# Residue replacements in a minibinder against FtsE

The binder studied here covered a surface of FtsE, a bacterial ATP-binding protein involved in cell division, where helices, strands and loops meet. Aromatic and aliphatic side chains lie there among several lysines and arginines. All structures and binding outcomes below were computed, and none was measured in the laboratory.

Target sequence: MIQAYNVSMYYKEDIQVLHDVSFQVQKGEFTFLVGESGAGKTTILRLLYRGLVPTNGELVVAGRNLSTLSKSEIPHFRRQIGVVFQDFKLLSNKTVQENIAISMKVTGIRRSEIRNNVNQLLHQMSLVHRRDAYPEEISGGEQQRVAIARAMANNPTILLADEPTGNLDPKLSLEIMRLFENFNFRGTTVLVATHDITLVRQLGRRVIRIQEGRSIEV

Starting binder sequence: MWREEVERLKPYLKEPYLQYADFIEFALEYVEEQIKKTSSPEEKKEYEEIFEELLEQFYDMVKESQQ

A model of the two together, with the target as the first chain:
């Protein structure tokens, strides 16, 4: 499902962030990408959804070699990938249901499907009672569930999460991870970037380590 | 226009904002294309509102990253 072959990345001419990174995530796997802040986790995730182009190496994601994607193919490719961010970054002047619906509108979901899809996600995330609330009126845990609903809006085959519990207490962090495990049980491939070793040990899932821009198979 | 300015300002964002800024840029590109294509005045107005809100959020993130 995800394959990286000797991927190197420079942000500026004199700063190399990734050094010949190679790893593989199988379809339907739940995998942690573990490393310290600044080790290259965010850069790896940005490469996987084609937010960046690698300086060297090859990436195969969701059955596509990313170097062969035409400009017209990229939006369809990105709909297969859901991304959960560390910061909730919800539109503060939009309700919970509007935040989820906008995600569908800006990625090309058919308008006739949006209402039903939003309702299904609200039920899945236990947010029906909050549908008309604004982000500042709900808890941090509820905001994160809205962000997850947004990431799952297009029914992606891959879910990427970048420090998705970095702003949450340990109990809530575990609850969020169990939501990811539920999506994974239903067939979604999940890759979670984190530095939280305690959480990683609790779940016992596969680990790929990234250290100073280099991958270390565990 | 907006693309050049977004690209110019993106490197100044705090690291946690970079991925969401990517999302905003992707959404702005899609919305701009729909504004040009649509013949529905209602759909066009809706996309124009989404476009402005996303661009405003991008600038707010830049402001929060100021130094």
């Amino acid at each position: 499902m995800i394959q990286a072959y000797n991927v190197s990345m420079y942000y500026k001419e004199d700063i190399q962030v990734l050094h010949d990174v190679s790893f593989q995530v199988q379809k339907g796997e739940f995998t942690f990408l573990v490393g310290e802040s600044g080790a290259g986790k965010t850069t790896i995730l940005r490469l996987l959804y084609r937010g960046l182009v690698p300086t060297n190496g090859e990436l195969v994601v969701a059955g596509r070699n990313l170097s062969t994607l035409s400009k017209s193919e990229i939006p369809h490719f990105r709909r297969q990938i859901g991304v959960v961010f560390q910061d909730f970054k919800l539109l503060s002047n939009k309700t919970v249901q509007e935040n989820i619906a906008i995600s569908m509108k800006v990625t090309g979901i058919r308008r006739s499907e949006i209402r039903n899809n939003v309702n299904q996600l609200l039920h899945q995330m236990s947010l029906v009672h909050r549908r008309d609330a604004y982000p500042e009126e709900i808890s941090g845990g509820e905001q994160q569930r809205v962000a997850i609903a947004r990431a799952m809006a297009n029914n992606p085959t891959i879910l990427l999460a970048d420090e998705p519990t970095g702003n949450l207490d340990p109990k809530l962090s575990l609850e969020i991870m169990r939501l990811f495990e539920n999506f994974n049980f239903r067939g979604t491939t999940v890759l979670v970037a984190t530095h939280d070793i305690t959480l990683v040990r609790q779940l016992g899932r596969r680990v790929i380590r990234i250290q100073e821009g280099r991958s270390i198979e565990v | 226009m907006w693309r050049e300015e977004v690209e110019r300002l993106k490197p100044y964002l705090k690291e946690p904002y970079l991925q969401y800024a990517d999302f905003i840029e992707f959404a702005l590109e899609y919305v701009e294309e729909q504004i040009k294509k649509t013949s529905s005045p209602e759909e066009k107005k809706e996309y124009e509102e989404i476009f402005e809100e996303l661009l405003e959020q991008f600038y707010d993130m830049v402001k929060e990253s100021q130094q």

The 67-residue binder touched the target mainly through its second and third helices. Each new design made replacements in the best design so far and was compared with it.

## Leucine 18 to valine, glutamine 19 to proline, glutamine 57 to glutamate

With these replacements, the complex was predicted to be far more stable. In the binder's second helix, Val18 still lay against target Arg46. Pro19 kept glutamine's contacts with target Thr42, Arg46 and Phe85, but gave up Tyr49 and a hydrogen bond to Asp162. In the third helix, Glu57 stayed on target Leu91 while losing a hydrogen bond to the Leu90 backbone.

These contacts did not explain the gain. Proline may have stiffened the start of its helix, and glutamate may have suited the nearby target lysines. All three replacements were carried forward.

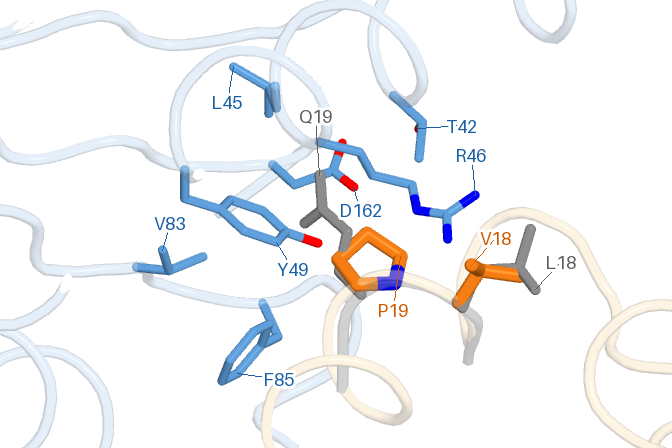
Glutamine 19 to proline and leucine 18 to valine (old side chains gray, new orange) beside target Thr42, Arg46 and Phe85 (blue). In every panel, a dashed line is a polar contact in that particular model; a bond that most other predictions lack is treated as absent in the text.

## Aspartate 22 to glutamate, alanine 27 to glutamine, glutamate 48 to lysine

The prediction for this design was far worse binding. Binder Asp22 had formed a salt bridge with target Arg46 and a hydrogen bond with Tyr49. Binder Ala27 had rested on target Val106, while position 48 had no stable contact. The variant could not be placed reliably, perhaps because two longer side chains crowded the interface.

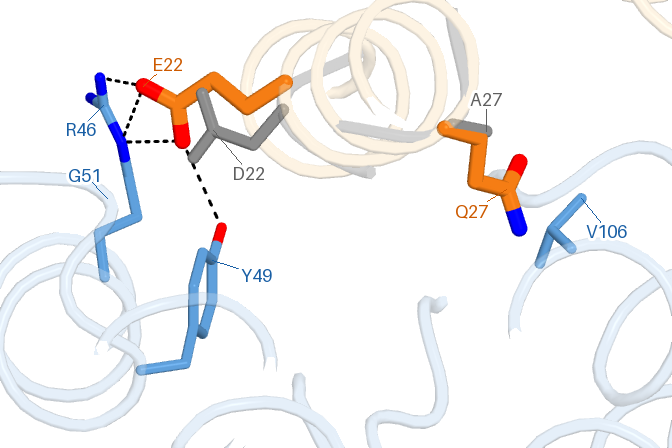
Aspartate 22 to glutamate and alanine 27 to glutamine, with target Arg46, Tyr49 and Val106.

## Isoleucine 50 to glutamate, glutamate 53 to glutamine, glutamate 57 to isoleucine

Modeling suggested that the binder lost much of its affinity. These third-helix positions had contacted target Ile102, Lys94 and Leu91, respectively, with a salt bridge to the lysine. The binder now shifted, and the new side chains only grazed the target. Rearranging charged and nonpolar groups probably spoiled the match between the surfaces.

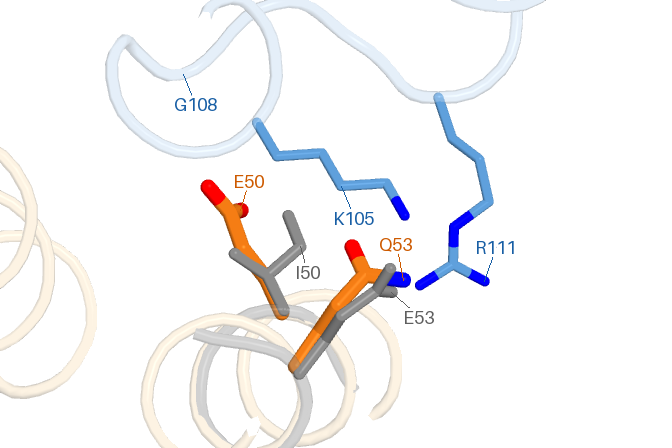
Isoleucine 50 to glutamate and glutamate 53 to glutamine near target Lys105 and Arg111, with the old binder superimposed on the new pose.

## Proline 16 to serine, aspartate 22 to isoleucine, tyrosine 30 to tryptophan

The expected result of these replacements was a large loss of binding. Binder Pro16 had touched target Gln86, and binder Tyr30 had covered target Val106 through Gly108. No dependable binding arrangement emerged. One plausible cause was that isoleucine could supply neither the salt bridge nor the hydrogen bond of binder Asp22.

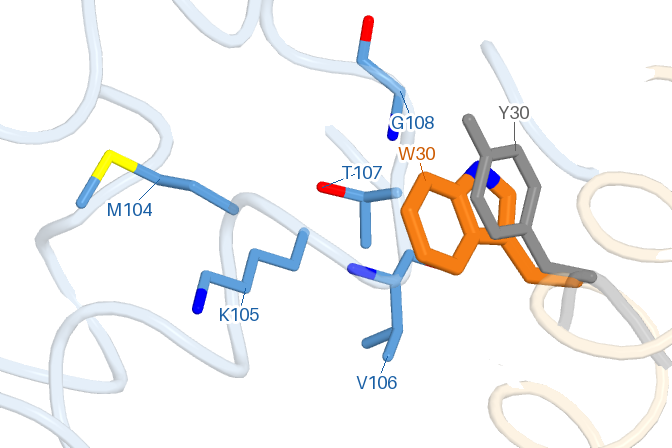
Tyrosine 30 to tryptophan, superimposed on the earlier pose, near target Val106, Thr107 and Gly108.

## Aspartate 22 to serine, tyrosine 30 to methionine, tyrosine 47 to serine

This variant was predicted to associate far less readily than the best design so far. Its position on the target was uncertain. It lacked the charge facing target Arg46, the ring over Val106, and the third-helix tyrosine that had hydrogen-bonded to the target's Lys105 backbone. Any of these losses could have contributed.

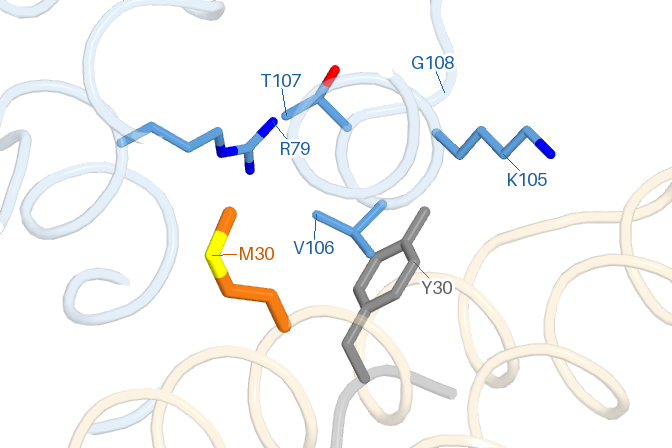
Tyrosine 30 to methionine beside target Val106, Thr107 and Gly108.

## Aspartate 22 to serine, phenylalanine 23 to methionine, tyrosine 47 to glutamine

Once the binder acquired these replacements, the modeled complex was far less stable, with no trustworthy geometry. Binder Phe23 had nestled against target Tyr49, Val83 and Phe85. Flexible methionine may have filled that hydrophobic patch less well than a flat ring, although binder Asp22 and Tyr47 were also gone.

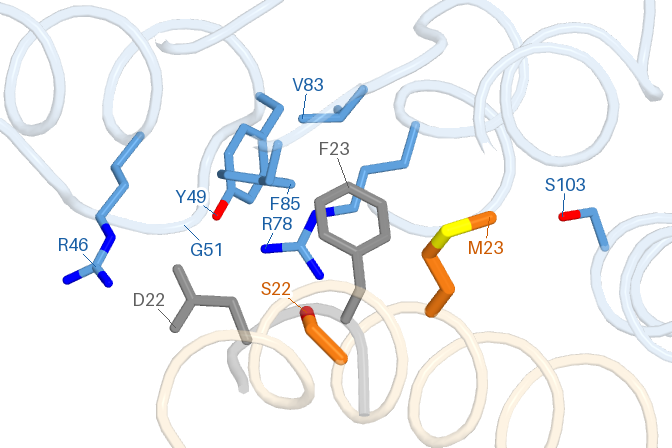
Phenylalanine 23 to methionine and aspartate 22 to serine, with target Arg46, Tyr49 and Phe85.

## Glutamate 15 to proline, proline 16 to glutamate, tyrosine 30 to asparagine

The computed verdict was no appreciable difference. Binder position 15 lost a glancing contact with target Thr42, and position 16 now only brushed target Gln86. Binder Asn30 kept target Val106 but no longer covered Thr107 or Gly108, the latter now met by binder Gln34. A large ring at position 30 therefore seemed dispensable. The replacements were not kept.

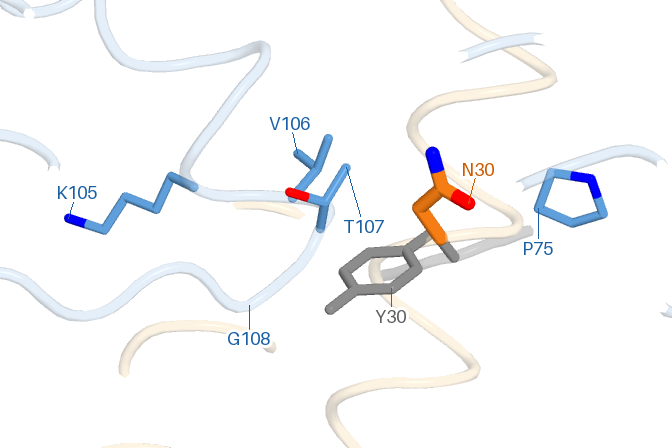
Tyrosine 30 to asparagine beside target Val106, Thr107 and Gly108.

## Proline 19 to aspartate, phenylalanine 23 to valine, tyrosine 30 to threonine

Modeling indicated a large drop in affinity and left the binder's placement unresolved. Binder Pro19 and Phe23 had both leaned on target Phe85. Putting a charge beside that ring while shrinking its hydrophobic partner probably weakened the patch, though the threonine's share was unknown.

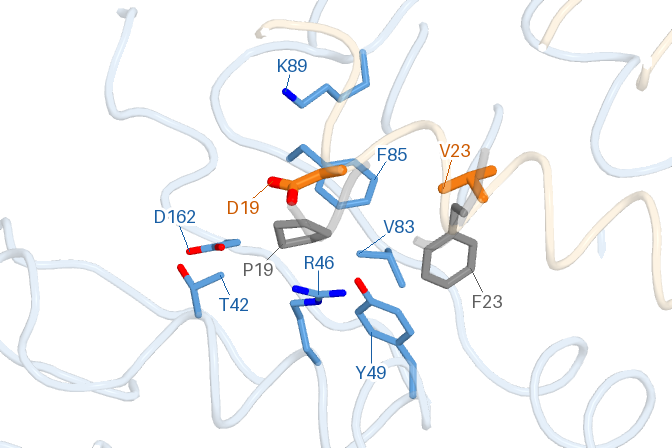
Proline 19 to aspartate and phenylalanine 23 to valine, with target Thr42, Val83 and Phe85.

## Proline 19 to lysine, phenylalanine 23 to lysine, glutamate 57 to phenylalanine

Taking on these replacements brought a severe predicted loss of binding. No reliable complex was found. Both lysines replaced nonpolar partners of target Phe85, where burying a charge would probably be costly, and target Arg46 may have repelled them. The binder also lost its acidic group beside target Leu91.

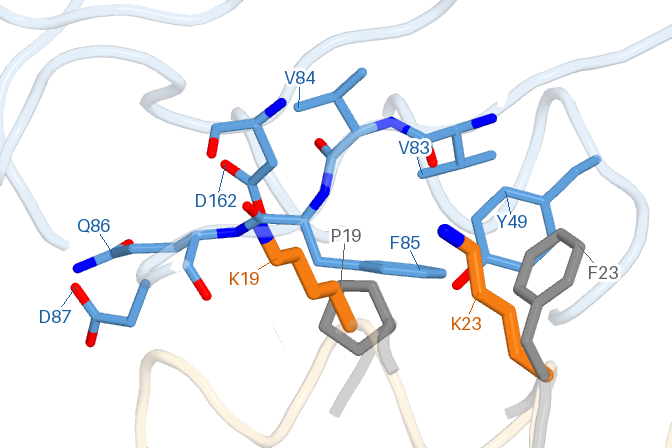
Proline 19 to lysine and phenylalanine 23 to lysine, superimposed on the earlier pose, near target Tyr49, Phe85 and Asp162.

## Glutamate 15 to lysine, glutamate 43 to aspartate, glutamate 57 to phenylalanine

This design was expected to associate far less readily. Binder Lys15 made no lasting contact, and Asp43 preserved the salt bridge to target Arg111. Binder Phe57 spread beyond target Leu91 onto Lys89 and Leu90, so the contacts offered no clear explanation. Making the binder less negative may have been unfavorable against this basic surface.

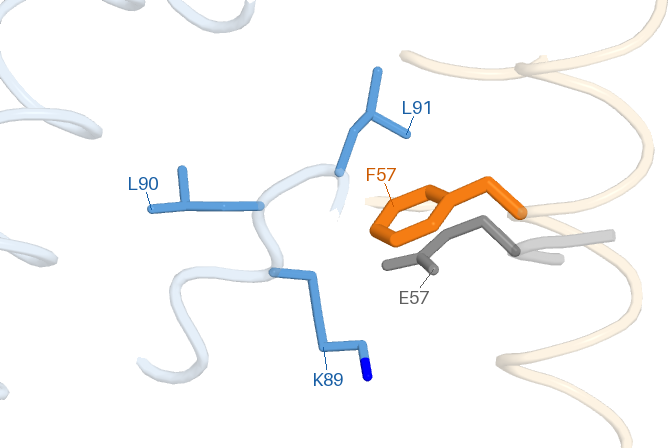
Glutamate 57 to phenylalanine beside target Lys89, Leu90 and Leu91.

## Aspartate 22 to glutamine, phenylalanine 26 to tyrosine, glutamate 57 to lysine

With these side chains, the complex was computed to be far less stable, and its arrangement was uncertain. Glutamine removed the charge paired with target Arg46, while lysine reversed the charge near target Leu91. Tyrosine added a hydroxyl to the ring that had lain against target Tyr49 and Arg78. Poorer charge complementarity was again a reasonable inference.

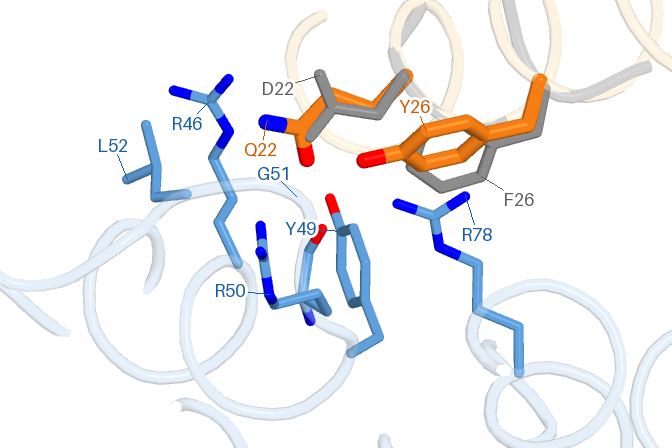
Phenylalanine 26 to tyrosine and aspartate 22 to glutamine, superimposed on the earlier pose, near target Arg46, Tyr49 and Arg78.

## Tyrosine 17 to aspartate, tyrosine 30 to asparagine, glutamate 53 to methionine

The prediction here was better binding. Binder Asp17 replaced tyrosine's packing against target Lys89 with a salt bridge, despite approaching the like charge of Asp87. Binder Asn30 again kept only target Val106. Binder Met53 gave up the salt bridge to target Lys94 but lay against both that lysine and Leu91.

Methionine plausibly suited the leucine and the lysine's hydrocarbon stem, although no replacement was tested alone. All three were carried forward in the new best design so far.

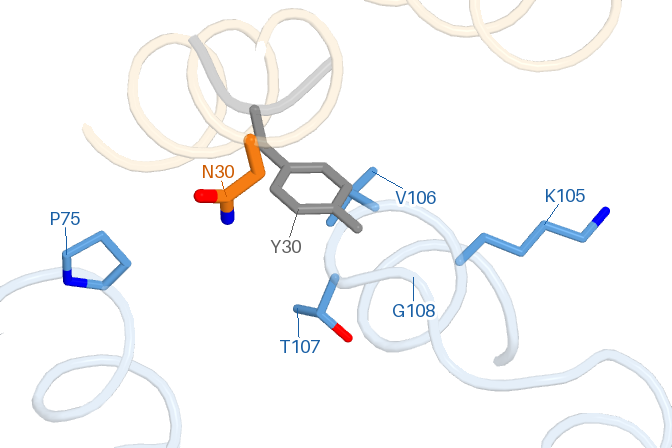
Tyrosine 30 to asparagine near target Lys105, Val106 and Gly108.

## Tyrosine 20 to phenylalanine, glutamate 29 to isoleucine, proline 41 to lysine

Modeling suggested that the binder roughly retained its affinity. Binder Phe20 still lay against target Phe85 and Lys89, without tyrosine's hydrogen bond to the Lys89 backbone. Binder Ile29 and Lys41 made no consistent contact. The ring at position 20 thus appeared to matter more than its hydroxyl. This design was not adopted.

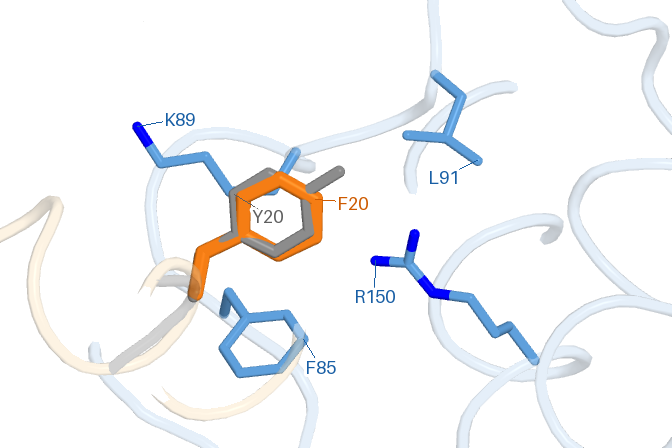
Tyrosine 20 to phenylalanine beside target Phe85 and Lys89.

## Aspartate 22 to glutamate, phenylalanine 23 to valine, tyrosine 47 to phenylalanine

The modeled result of these replacements was a loss of binding. Binder Glu22 preserved the salt bridge to target Arg46 and the hydrogen bond to Tyr49, and binder Phe47 settled on target Gly108. Binder Val23 reached target Phe85 but no longer Tyr49 or Val83. Reduced hydrophobic bulk may have mattered, as may the glutamate's extra length.

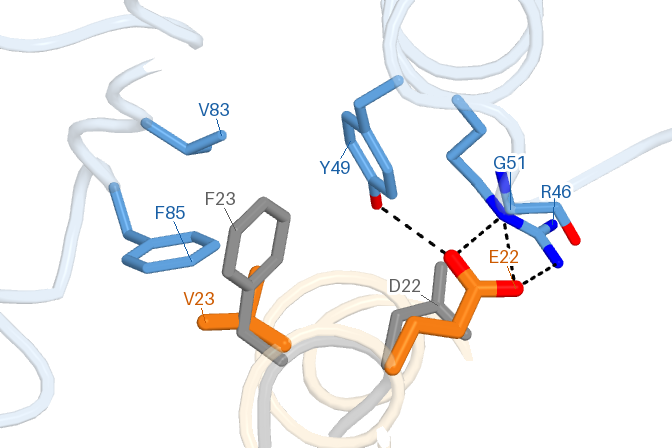
Aspartate 22 to glutamate and phenylalanine 23 to valine, with target Arg46, Tyr49 and Phe85.

## Phenylalanine 26 to alanine, glutamine 34 to isoleucine, isoleucine 50 to threonine

This variant was predicted to associate about as readily as the best design so far. Binder Ala26 lost target Tyr49 and scarcely reached Arg78. Binder Ile34 stayed on target Gly108 without glutamine's hydrogen bond to the Thr107 backbone. Binder Thr50 exchanged packing for a hydrogen bond with target Lys105, which also regained a salt bridge to binder Glu46. Gains may have offset losses, and the replacements were not retained.

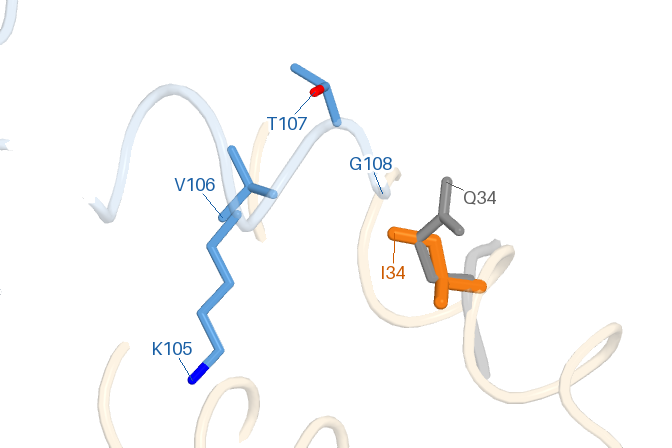
Glutamine 34 to isoleucine beside target Thr107 and Gly108.

## Proline 16 to serine, aspartate 17 to tyrosine, proline 19 to tyrosine

With these replacements, the complex was expected to be about as stable as before. Binder Ser16 touched target Asp87 instead of Gln86, and binder Tyr17 traded the salt bridge with target Lys89 for packing. Binder Tyr19 reached beyond target Thr42 and Phe85 to Tyr49, Val83 and Asp162, hydrogen-bonding to the last. However, binder Phe23 lost target Tyr49 and Val83, suggesting that the two rings competed for one patch. Nothing was carried forward.

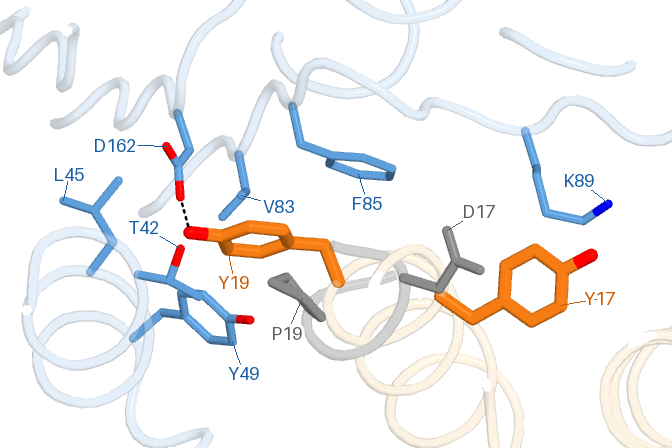
Proline 19 to tyrosine and aspartate 17 to tyrosine, with target Tyr49, Phe85, Lys89 and Asp162.

## Proline 16 to serine, aspartate 17 to glutamine, glutamine 34 to leucine

The computed verdict was essentially unchanged binding. Binder Ser16 and Gln17 only skimmed the target, and the salt bridge to target Lys89 disappeared. Binder Leu34 lost the hydrogen bond to the target's Thr107 backbone but lay against Val106 and Gly108, perhaps in compensation. These replacements were also set aside.

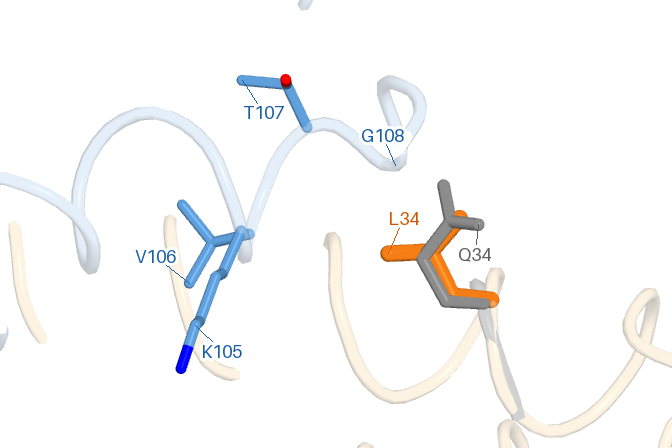
Glutamine 34 to leucine beside target Val106 and Gly108.

## Phenylalanine 23 to aspartate, valine 31 to proline, glutamate 46 to proline

Modeling pointed to a large loss of affinity and gave no credible placement. Aspartate put a charge where the binder had met the hydrophobic patch around target Phe85. The prolines replaced a contact with target Val106 and a salt bridge to Arg111. Lacking backbone amide hydrogens, they probably also disrupted both binding helices.

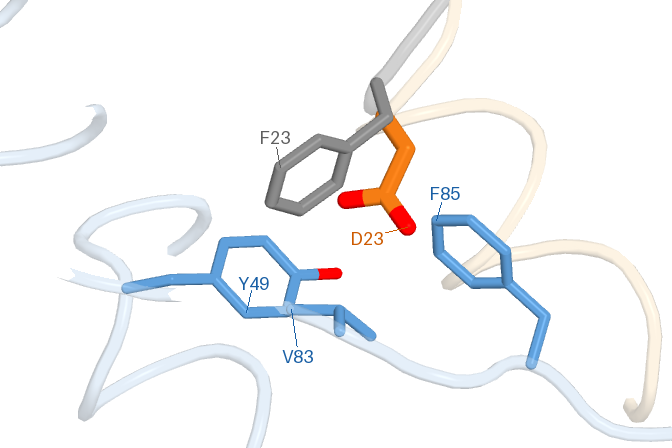
Phenylalanine 23 to aspartate, superimposed on the earlier pose, near target Tyr49, Val83 and Phe85.

## The final design and the preferences of FtsE

The best design overall combined leucine 18 to valine, glutamine 19 to proline and glutamine 57 to glutamate with tyrosine 17 to aspartate, tyrosine 30 to asparagine and glutamate 53 to methionine. It was predicted to bind far better than the starting binder, with a confidently modeled interface.

Final binder sequence: MWREEVERLKPYLKEPDVPYADFIEFALENVEEQIKKTSSPEEKKEYEEIFEMLLEEFYDMVKESQQ

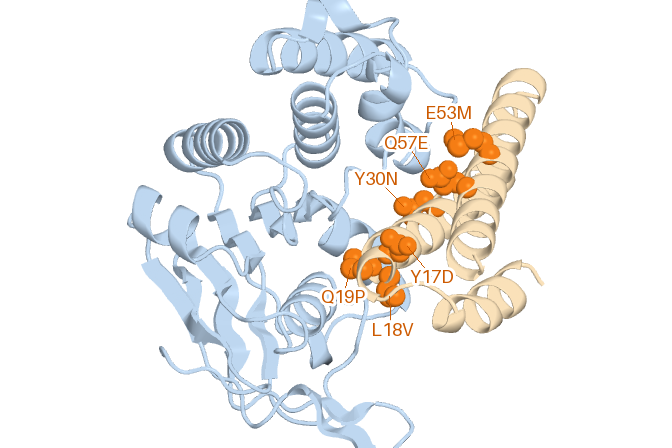
The final complex, with the target pale blue, the binder pale orange and side chains that differ from the start as orange spheres.

Because replacements always came in groups, the preferences at single positions remained inferences. The predictions favored a short acid at binder position 22, facing target Arg46 and Tyr49, and phenylalanine at 23, against target Phe85. Every design that altered either fared worse. Beside them, binder position 20 accepted tyrosine or phenylalanine, and position 19 accepted proline or tyrosine. Farther along, the binder's small nonpolar Ala27 and Val31 covered target Val106.

On the third helix, the favored combination placed methionine at 53 and glutamate at 57 around target Leu91, with binder Glu46 paired to target Arg111. Binder positions 16, 17, 30 and 34 tolerated varied side chains, and position 26 could lose its ring in one combination.

The predictions argued against designs with charges at binder positions 19 or 23, hydrophobic or positive residues at 57, or prolines well inside the binding helices. Overall, they favored a hydrophobic center over target Phe85, bordered by acidic side chains that met the target's arginines and lysines.